A binder at this site had to satisfy two kinds of chemistry at once. One helix of the target carried arginines and a glutamate close together, then continued into a less polar patch, while a neighbouring loop offered both side chains to pack against and backbone groups to hydrogen-bond with. The target was an NAD(P)-binding domain-containing protein from Kocuria, and the binder was a nanobody.

Target sequence: MKLAVVGATGRTGREVVTQALARGHQVQALIRNPDAFQLHHRRLTAIPGDVLEPATLAPLVKGVEAVISAVGIGAQRTPTQVYSAGTQNLLEAMAGTGAQRIITISSGTLADGSTASLGQRAFLSPLLHRLYGASYTDMRHMEQLLEESPAQWTVMRPPYLADRPASGTYRFNTAGITRGIRSLAYPDLAAALLDALQQPDWFRRTVTISG

Starting nanobody: QVQLVESGGGLVQAGGSLRLSCAASGRTSGIEAVGWFRQAQGKEREFVATINVNIDLTYYTNSVKGRFTISRDDATNTVYLQMNSLKPEDTAIYYCAASTRNSLDSRLTEKGYDYWGQGTQVTVSS

Modelled complex:
Amino acid sequence: MKLAVVGATGRTGREVVTQALARGHQVQALIRNPDAFQLHHRRLTAIPGDVLEPATLAPLVKGVEAVISAVGIGAQRTPTQVYSAGTQNLLEAMAGTGAQRIITISSGTLADGSTASLGQRAFLSPLLHRLYGASYTDMRHMEQLLEESPAQWTVMRPPYLADRPASGTYRFNTAGITRGIRSLAYPDLAAALLDALQQPDWFRRTVTISG
Amino acid sequence: QVQLVESGGGLVQAGGSLRLSCAASGRTSGIEAVGWFRQAQGKEREFVATINVNIDLTYYTNSVKGRFTISRDDATNTVYLQMNSLKPEDTAIYYCAASTRNSLDSRLTEKGYDYWGQGTQVTVSS
Repeated sequence: MKLAVVGATGRTGREVVTQALARGHQVQALIRNPDAFQLHHRRLTAIPGDVLEPATLAPLVKGVEAVISAVGIGAQRTPTQVYSAGTQNLLEAMAGTGAQRIITISSGTLADGSTASLGQRAFLSPLLHRLYGASYTDMRHMEQLLEESPAQWTVMRPPYLADRPASGTYRFNTAGITRGIRSLAYPDLAAALLDALQQPDWFRRTVTISG
Repeated sequence: QVQLVESGGGLVQAGGSLRLSCAASGRTSGIEAVGWFRQAQGKEREFVATINVNIDLTYYTNSVKGRFTISRDDATNTVYLQMNSLKPEDTAIYYCAASTRNSLDSRLTEKGYDYWGQGTQVTVSS
């Protein structure tokens, strides 16, 4: 397939690009500074732009069959709209191209505790909300925007991500229940994002995954 | 075990070109990547470039991007580093190394490489 990838310089994004190329896909990666982008392959094209600059997105999505937004979770303490505004901009750019498939990353554990168990809320949720609340609020807004769109979206909710080699497996469910039981390796998340491209049961679903 | 032998080093004028070779022998079946590192006199050894041997995905440090090209010949188990537009600051001992790691980020540092060559000197005169 021909894929657009956003967040290609992050830990997850680099794994998505690498594995997409290994599977034989063509990749167009949105890169703010292409001169600093260090990955090269004959089926990889760096597209200069920023997901928050809508005018830069038409070249990214031109001729693509799907969009993977691997915008990573940062430790941001200030309000952000990168997840919601960025996804809205992607959806608008896609509307002119016939591409309907978009896969995004949210969080498997929200600071507001909407998906956490009672014990998790009592012990961990206040700390997580304090550290990551703005990002979690923006991710929830992104999920609402996707639900309201006509796109064939999938929202991936991973647990804590670990810097370790691929195990080659992951667990998942489409019930919207999030439990951070096991951490997930970055390359296994990337595999799940790519598997979602051809999973009709995941269309317009929130998928929770774990190690 | 895996043995790596570098060749192709030498003296070259600034603006010139050299091609380094890294020939691999032994039990190469577990190798996922081959990389090049360099060490200038009085400095720490630094990453230069790496290639994924399964799909030919390449990664370069910024100081060499656009001037150096890493490539592979599967038939001869040899990885090359084509160095163009050489500068005096490229003067170093160049080492090839092989990795069994299946993650790109682990291949960007010395710790991600399990086997090492003895190095070949590249000297760029002004």

All structures and changes in binding described here were computed, and none was measured. Residues are numbered sequentially along each chain, without an antibody numbering scheme.

At the start, the nanobody's CDR2 and adjoining framework lay along the target loop from Q38 to H41, while CDR3 met the target's R11, R14 and E15. Each mutant was made from the template, meaning the best design so far, and compared with it.

The swap D56Y in CDR2 made predicted binding much weaker. The aspartate had only grazed the target's H40 and H41, yet the mutant could not be placed reliably. Such slight contacts did not explain so large a loss.

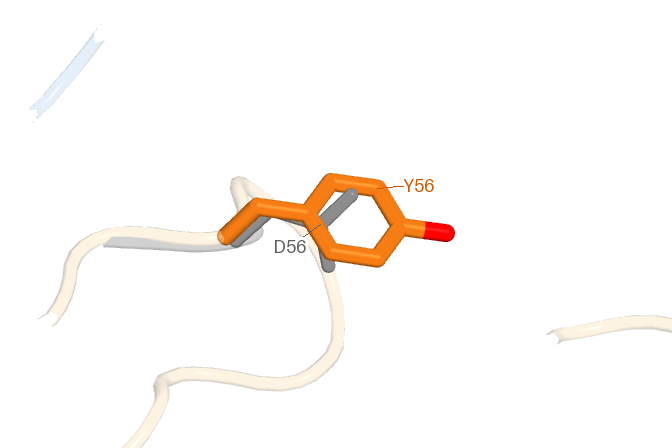
D56Y, with the old side chain gray and the new one orange; target residues, blue in the close-ups, are too distant to be drawn here. These views use one predicted model apiece and draw its polar contacts as dashes; only those that persist from model to model count as bonds in the text.

N102L, in CDR3, gave a poorer predicted binder. The asparagine had sat at the fringe of the target's P165 and A166, and with leucine the binding mode became uncertain. A polar side chain may have suited this edge better.

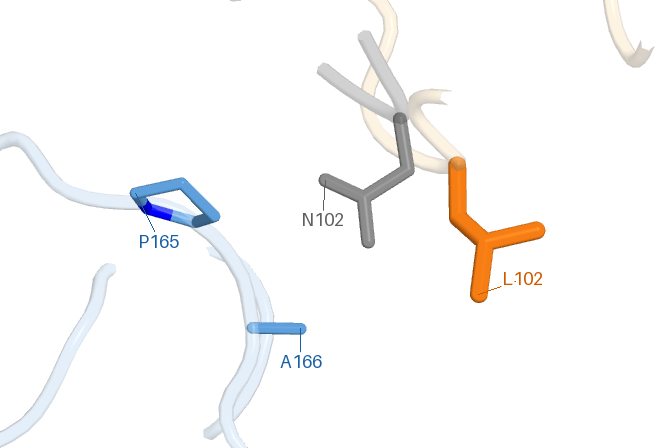
N102L beside target residues P165 and A166.

Also in CDR3, D105S was expected to reduce affinity sharply. The aspartate had rested against the target's R11 and formed salt bridges with R11 and R14. Serine, shorter and uncharged, probably could not engage both arginines, and no dependable complex emerged.

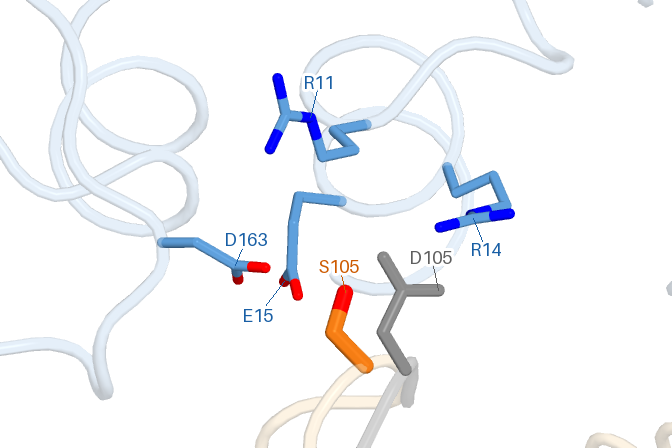
D105S with target residues R11, R14, E15 and D163.

The CDR2 mutant L57Y was far inferior by the score. Leucine had nestled among the target's T18, L39 and H41, where helix met loop. The tyrosine mutant had no well-defined placement, perhaps because its ring was too large for that space.

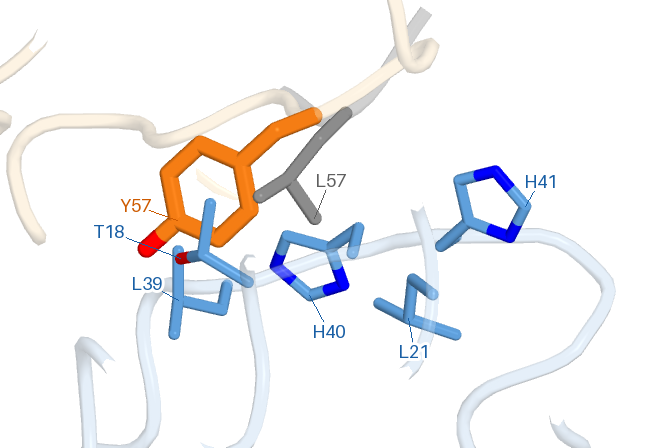
L57Y laid onto the template's pose, with target residues T18, L21, L39, H40 and H41.

One position along, T58Q was predicted to improve binding. Threonine had paired backbone to backbone with the target's H40 and also hydrogen-bonded to that backbone through its side chain. Glutamine kept the pairing and traded the side-chain bond for packing against H40, which its greater length plausibly allowed. Although binder D105 stopped packing against target R11, this mutant became the template.

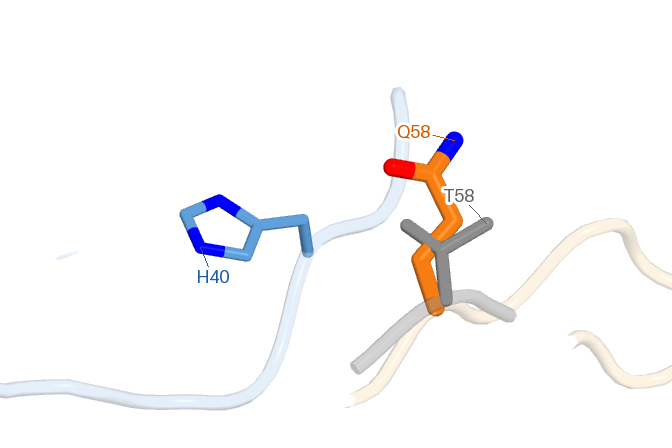
T58Q next to target residue H40.

With L57H, predicted binding was much weaker. Leucine's fit against the target's T18, L39 and H41 gave way to an unresolved complex. Histidine is smaller than tyrosine, so the two results together suggested that this recess favored a branched aliphatic group over a flat ring bearing polar atoms.

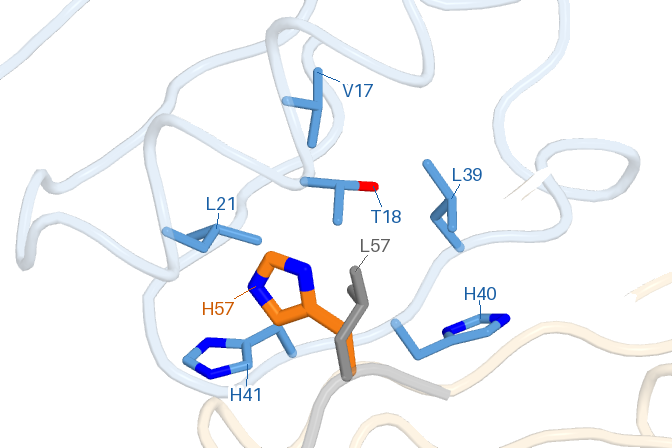
L57H laid onto the template's pose, with target residues V17, T18, L21, L39, H40 and H41.

In CDR3, L104H was predicted to impair binding. Both side chains lay against the target's L39, but the mutant lost the hydrogen bond from the backbone at 104 to target E15. The ring may have shifted the loop, which is one way a side-chain swap can cost a backbone bond.

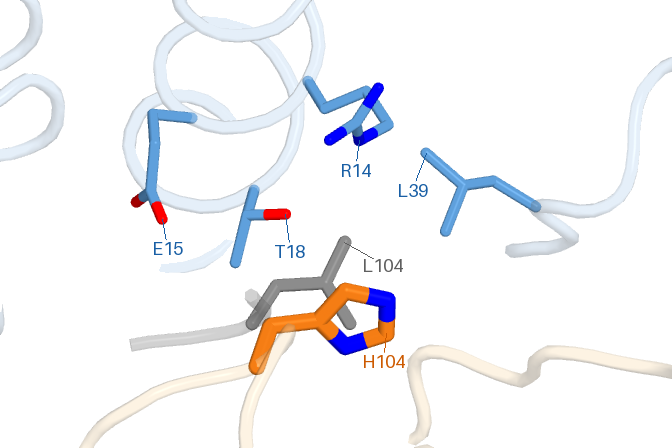
L104H among target residues R14, E15, T18 and L39.

Y59N, in CDR2, produced a far poorer predicted binder. Tyrosine had done two jobs, hydrogen-bonding to the target's Q38 and packing against Q38 and L39. Asparagine could offer hydrogen bonds but little of the ring's reach or surface, which may be why the mutant found no convincing position.

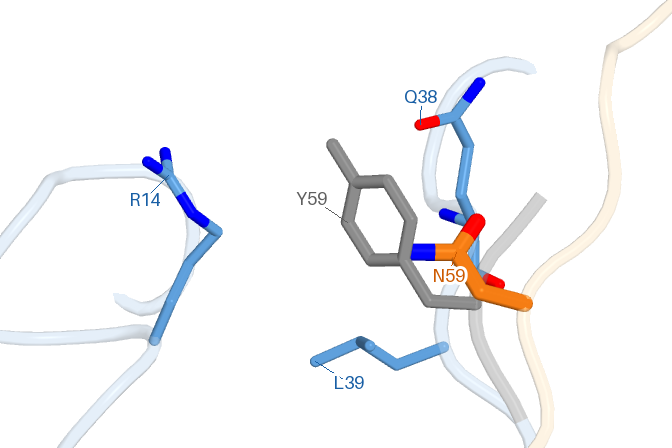
Y59N with target residues R14, Q38 and L39.

The CDR2 swap I55Y was inferior by the score. Isoleucine had covered the target's L21 and A22. Tyrosine kept A22 and the backbone hydrogen bond to target H41, but leaned on T18 in place of L21. Giving up an aliphatic partner was the likely cost.

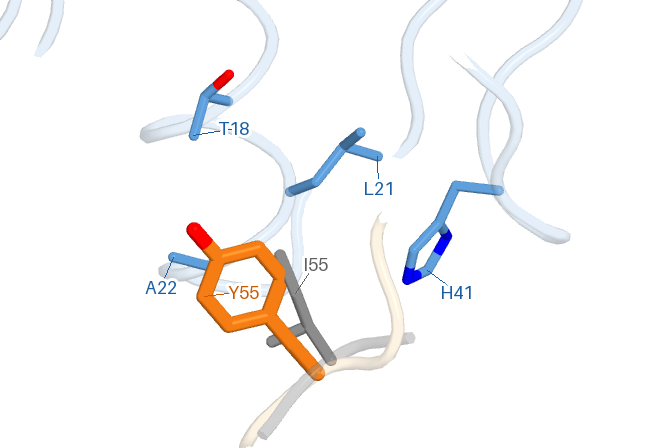
I55Y near target residues T18, L21, A22 and H41.

Y59D was expected to reduce affinity greatly. No trustworthy model replaced the one in which tyrosine met the target's Q38 and L39. A short carboxylate is costly to remove from water and was presumably a poor cover for leucine.

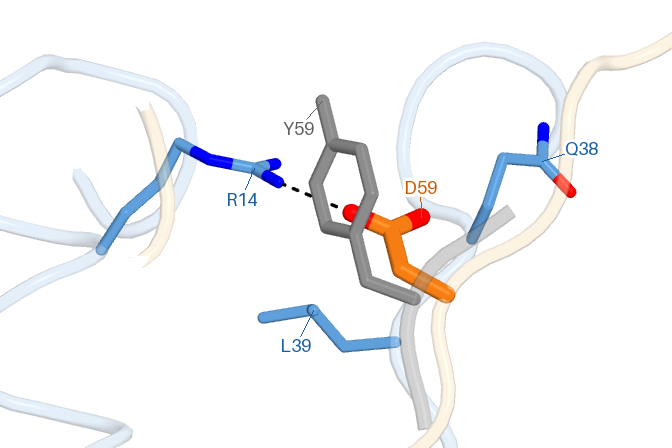
Y59D with target residues R14, Q38 and L39.

For Y59E, predicted binding was also far weaker. Glutamate reaches one carbon farther than aspartate, but the placement again remained doubtful. Extra length apparently could not substitute for the ring's packing against the target's Q38 and L39.

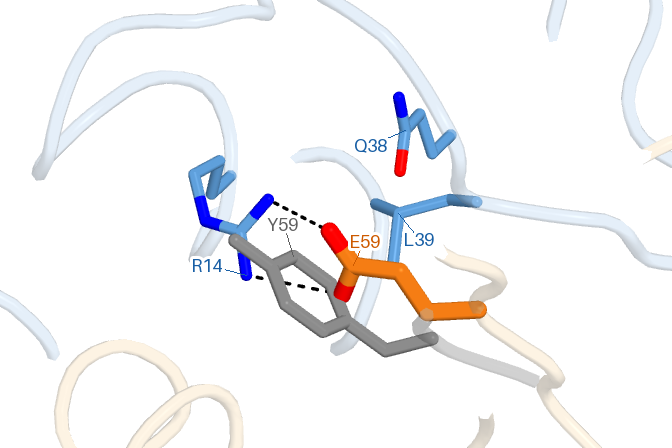
Y59E with target residues R14, Q38 and L39.

Y59I gave a poorer predicted binder. Isoleucine still touched the target's Q38 and L39 but could not hydrogen-bond to Q38. Elsewhere, binder Y60 lost its backbone pairing with Q38, binder N62 its packing on that residue, and binder I55 its contact with target L21. The setback was milder than with the polar replacements, suggesting that nonpolar bulk supplied part of tyrosine's contribution.

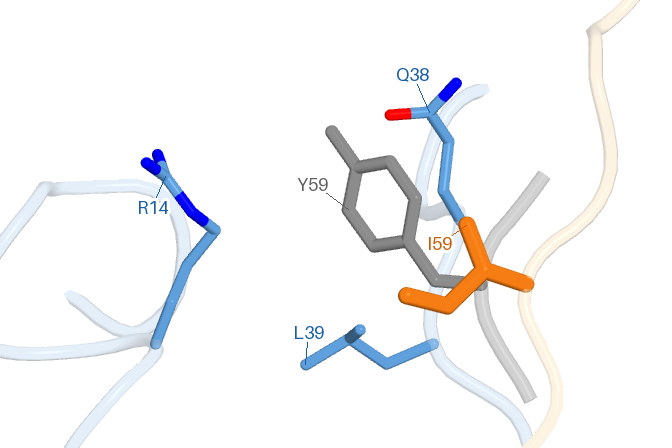
Y59I with target residues R14, Q38 and L39.

L57Y, repeated on the template carrying Q58, was predicted to impair binding severely. Once more, replacing the leucine between the target's T18, L39 and H41 left no credible arrangement. The neighbouring glutamine had evidently not made the position more tolerant.

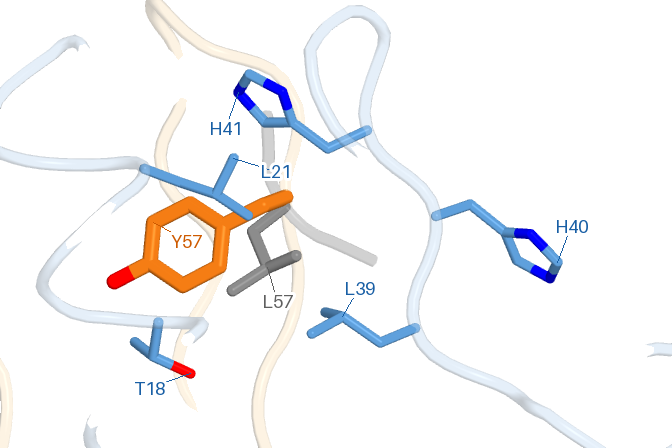
L57Y with target residues T18, L21, L39, H40 and H41.

D105S was also repeated on this template and was far inferior by the score. Here the aspartate had a salt bridge to the target's R14 but lay near the like charge of E15. Serine removed that repulsion along with the bridge, and the complex could not be modelled with confidence. Simply removing the charge was not enough.

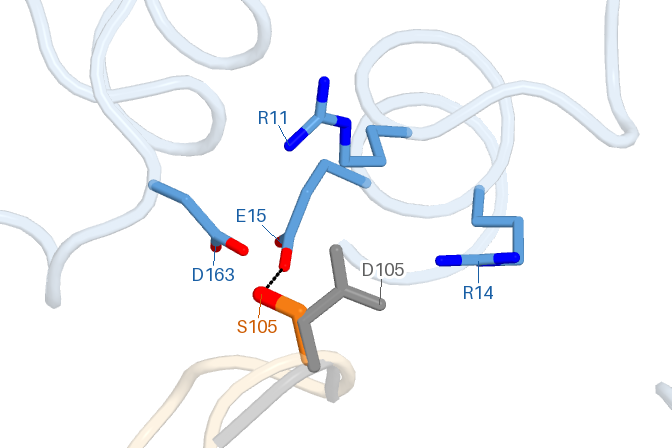
D105S with target residues R11, R14, E15 and D163.

At the same position, D105N made predicted binding much stronger. In place of the salt bridge, asparagine hydrogen-bonded to the target's R14 and E15 and to the backbone of R11. It also packed against R11 and E15, and its own backbone bonded to E15. An amide has nearly the shape of a carboxylate but is neutral and can donate as well as accept hydrogen bonds, which probably suited this cluster of opposite charges. Nearby, binder N102 gained packing on target A166 and a bond to its backbone, and binder S103 settled against target P187. This mutant became the template, retaining Q58.

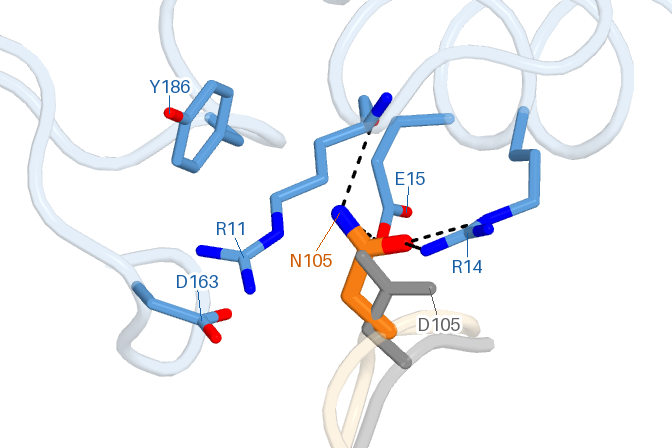
D105N with target residues R11, R14, E15, D163 and Y186.

N52D, in CDR2, was expected to enhance affinity. Asparagine had only brushed the target's T18, and aspartate made no persistent target contact, although binder L104 now packed against T18. Direct contacts at 52 did not explain the gain, which may have come from a change in loop position. The swap joined Q58 and N105 in the template.

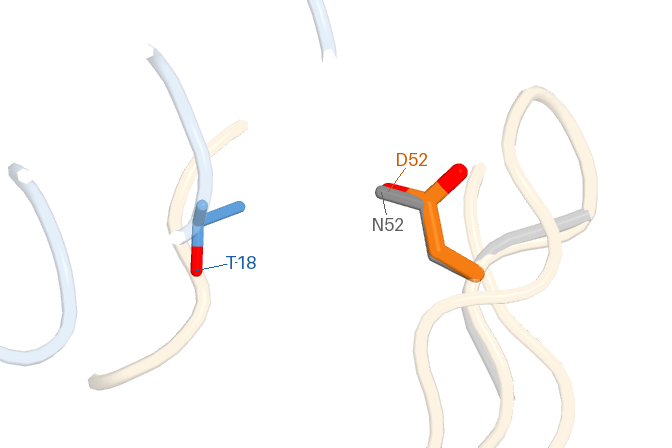
N52D near target residue T18.

Y59T yielded a much poorer predicted binder. Threonine still lay against the target's Q38 but lost the hydrogen bond to it and the packing on L39. Binder Y60, N62 and K65 also lost packing on target H40, Q38 and A36, respectively, and new bonds from K65 to the backbone of target P34 and F37 did not compensate. Unlike isoleucine, threonine seemed too small to reach L39.

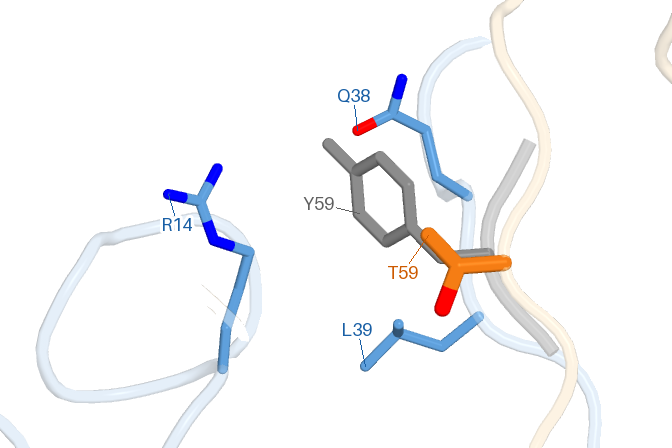
Y59T with target residues R14, Q38 and L39.

The best design overall carried N52D, T58Q and D105N. It was a far better predicted binder than the starting nanobody, and its interface was modelled with confidence.

Final nanobody: QVQLVESGGGLVQAGGSLRLSCAASGRTSGIEAVGWFRQAQGKEREFVATIDVNIDLQYYTNSVKGRFTISRDDATNTVYLQMNSLKPEDTAIYYCAASTRNSLNSRLTEKGYDYWGQGTQVTVSS

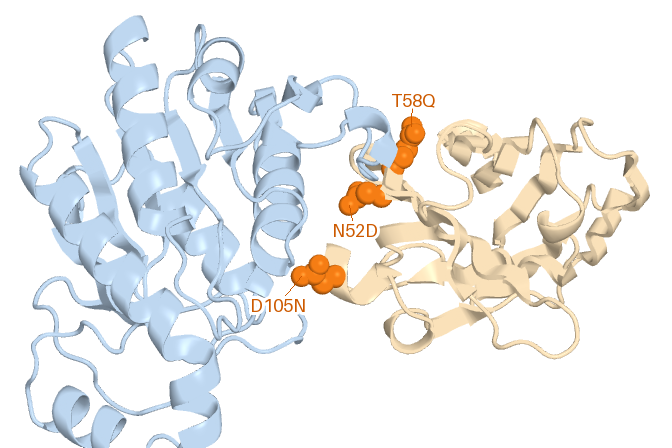
The whole final complex, with the target pale blue, the binder pale orange and the side chains changed by N52D, T58Q and D105N as orange spheres.

Against this target, the predictions favored a binder with aliphatic side chains at 55 and 57, isoleucine over the target's L21 and A22 and leucine among T18, L39 and H41. Along the target loop, they favored backbone pairing from binder positions 58 and 60, glutamine at 58 to lie against H40, and tyrosine at 59 to combine packing with a hydrogen bond to Q38. At the charged end of the helix, they preferred binder L104 beside a neutral amide at 105, able to bond with both R14 and E15 of the target. The swaps to avoid were the rings tried at 55, 57 and 104, smaller or charged residues at 59, and serine at 105. Binder D52, D56 and N102 were also preferred to the alternatives tried, so even positions at the margin of the interface were not free to vary.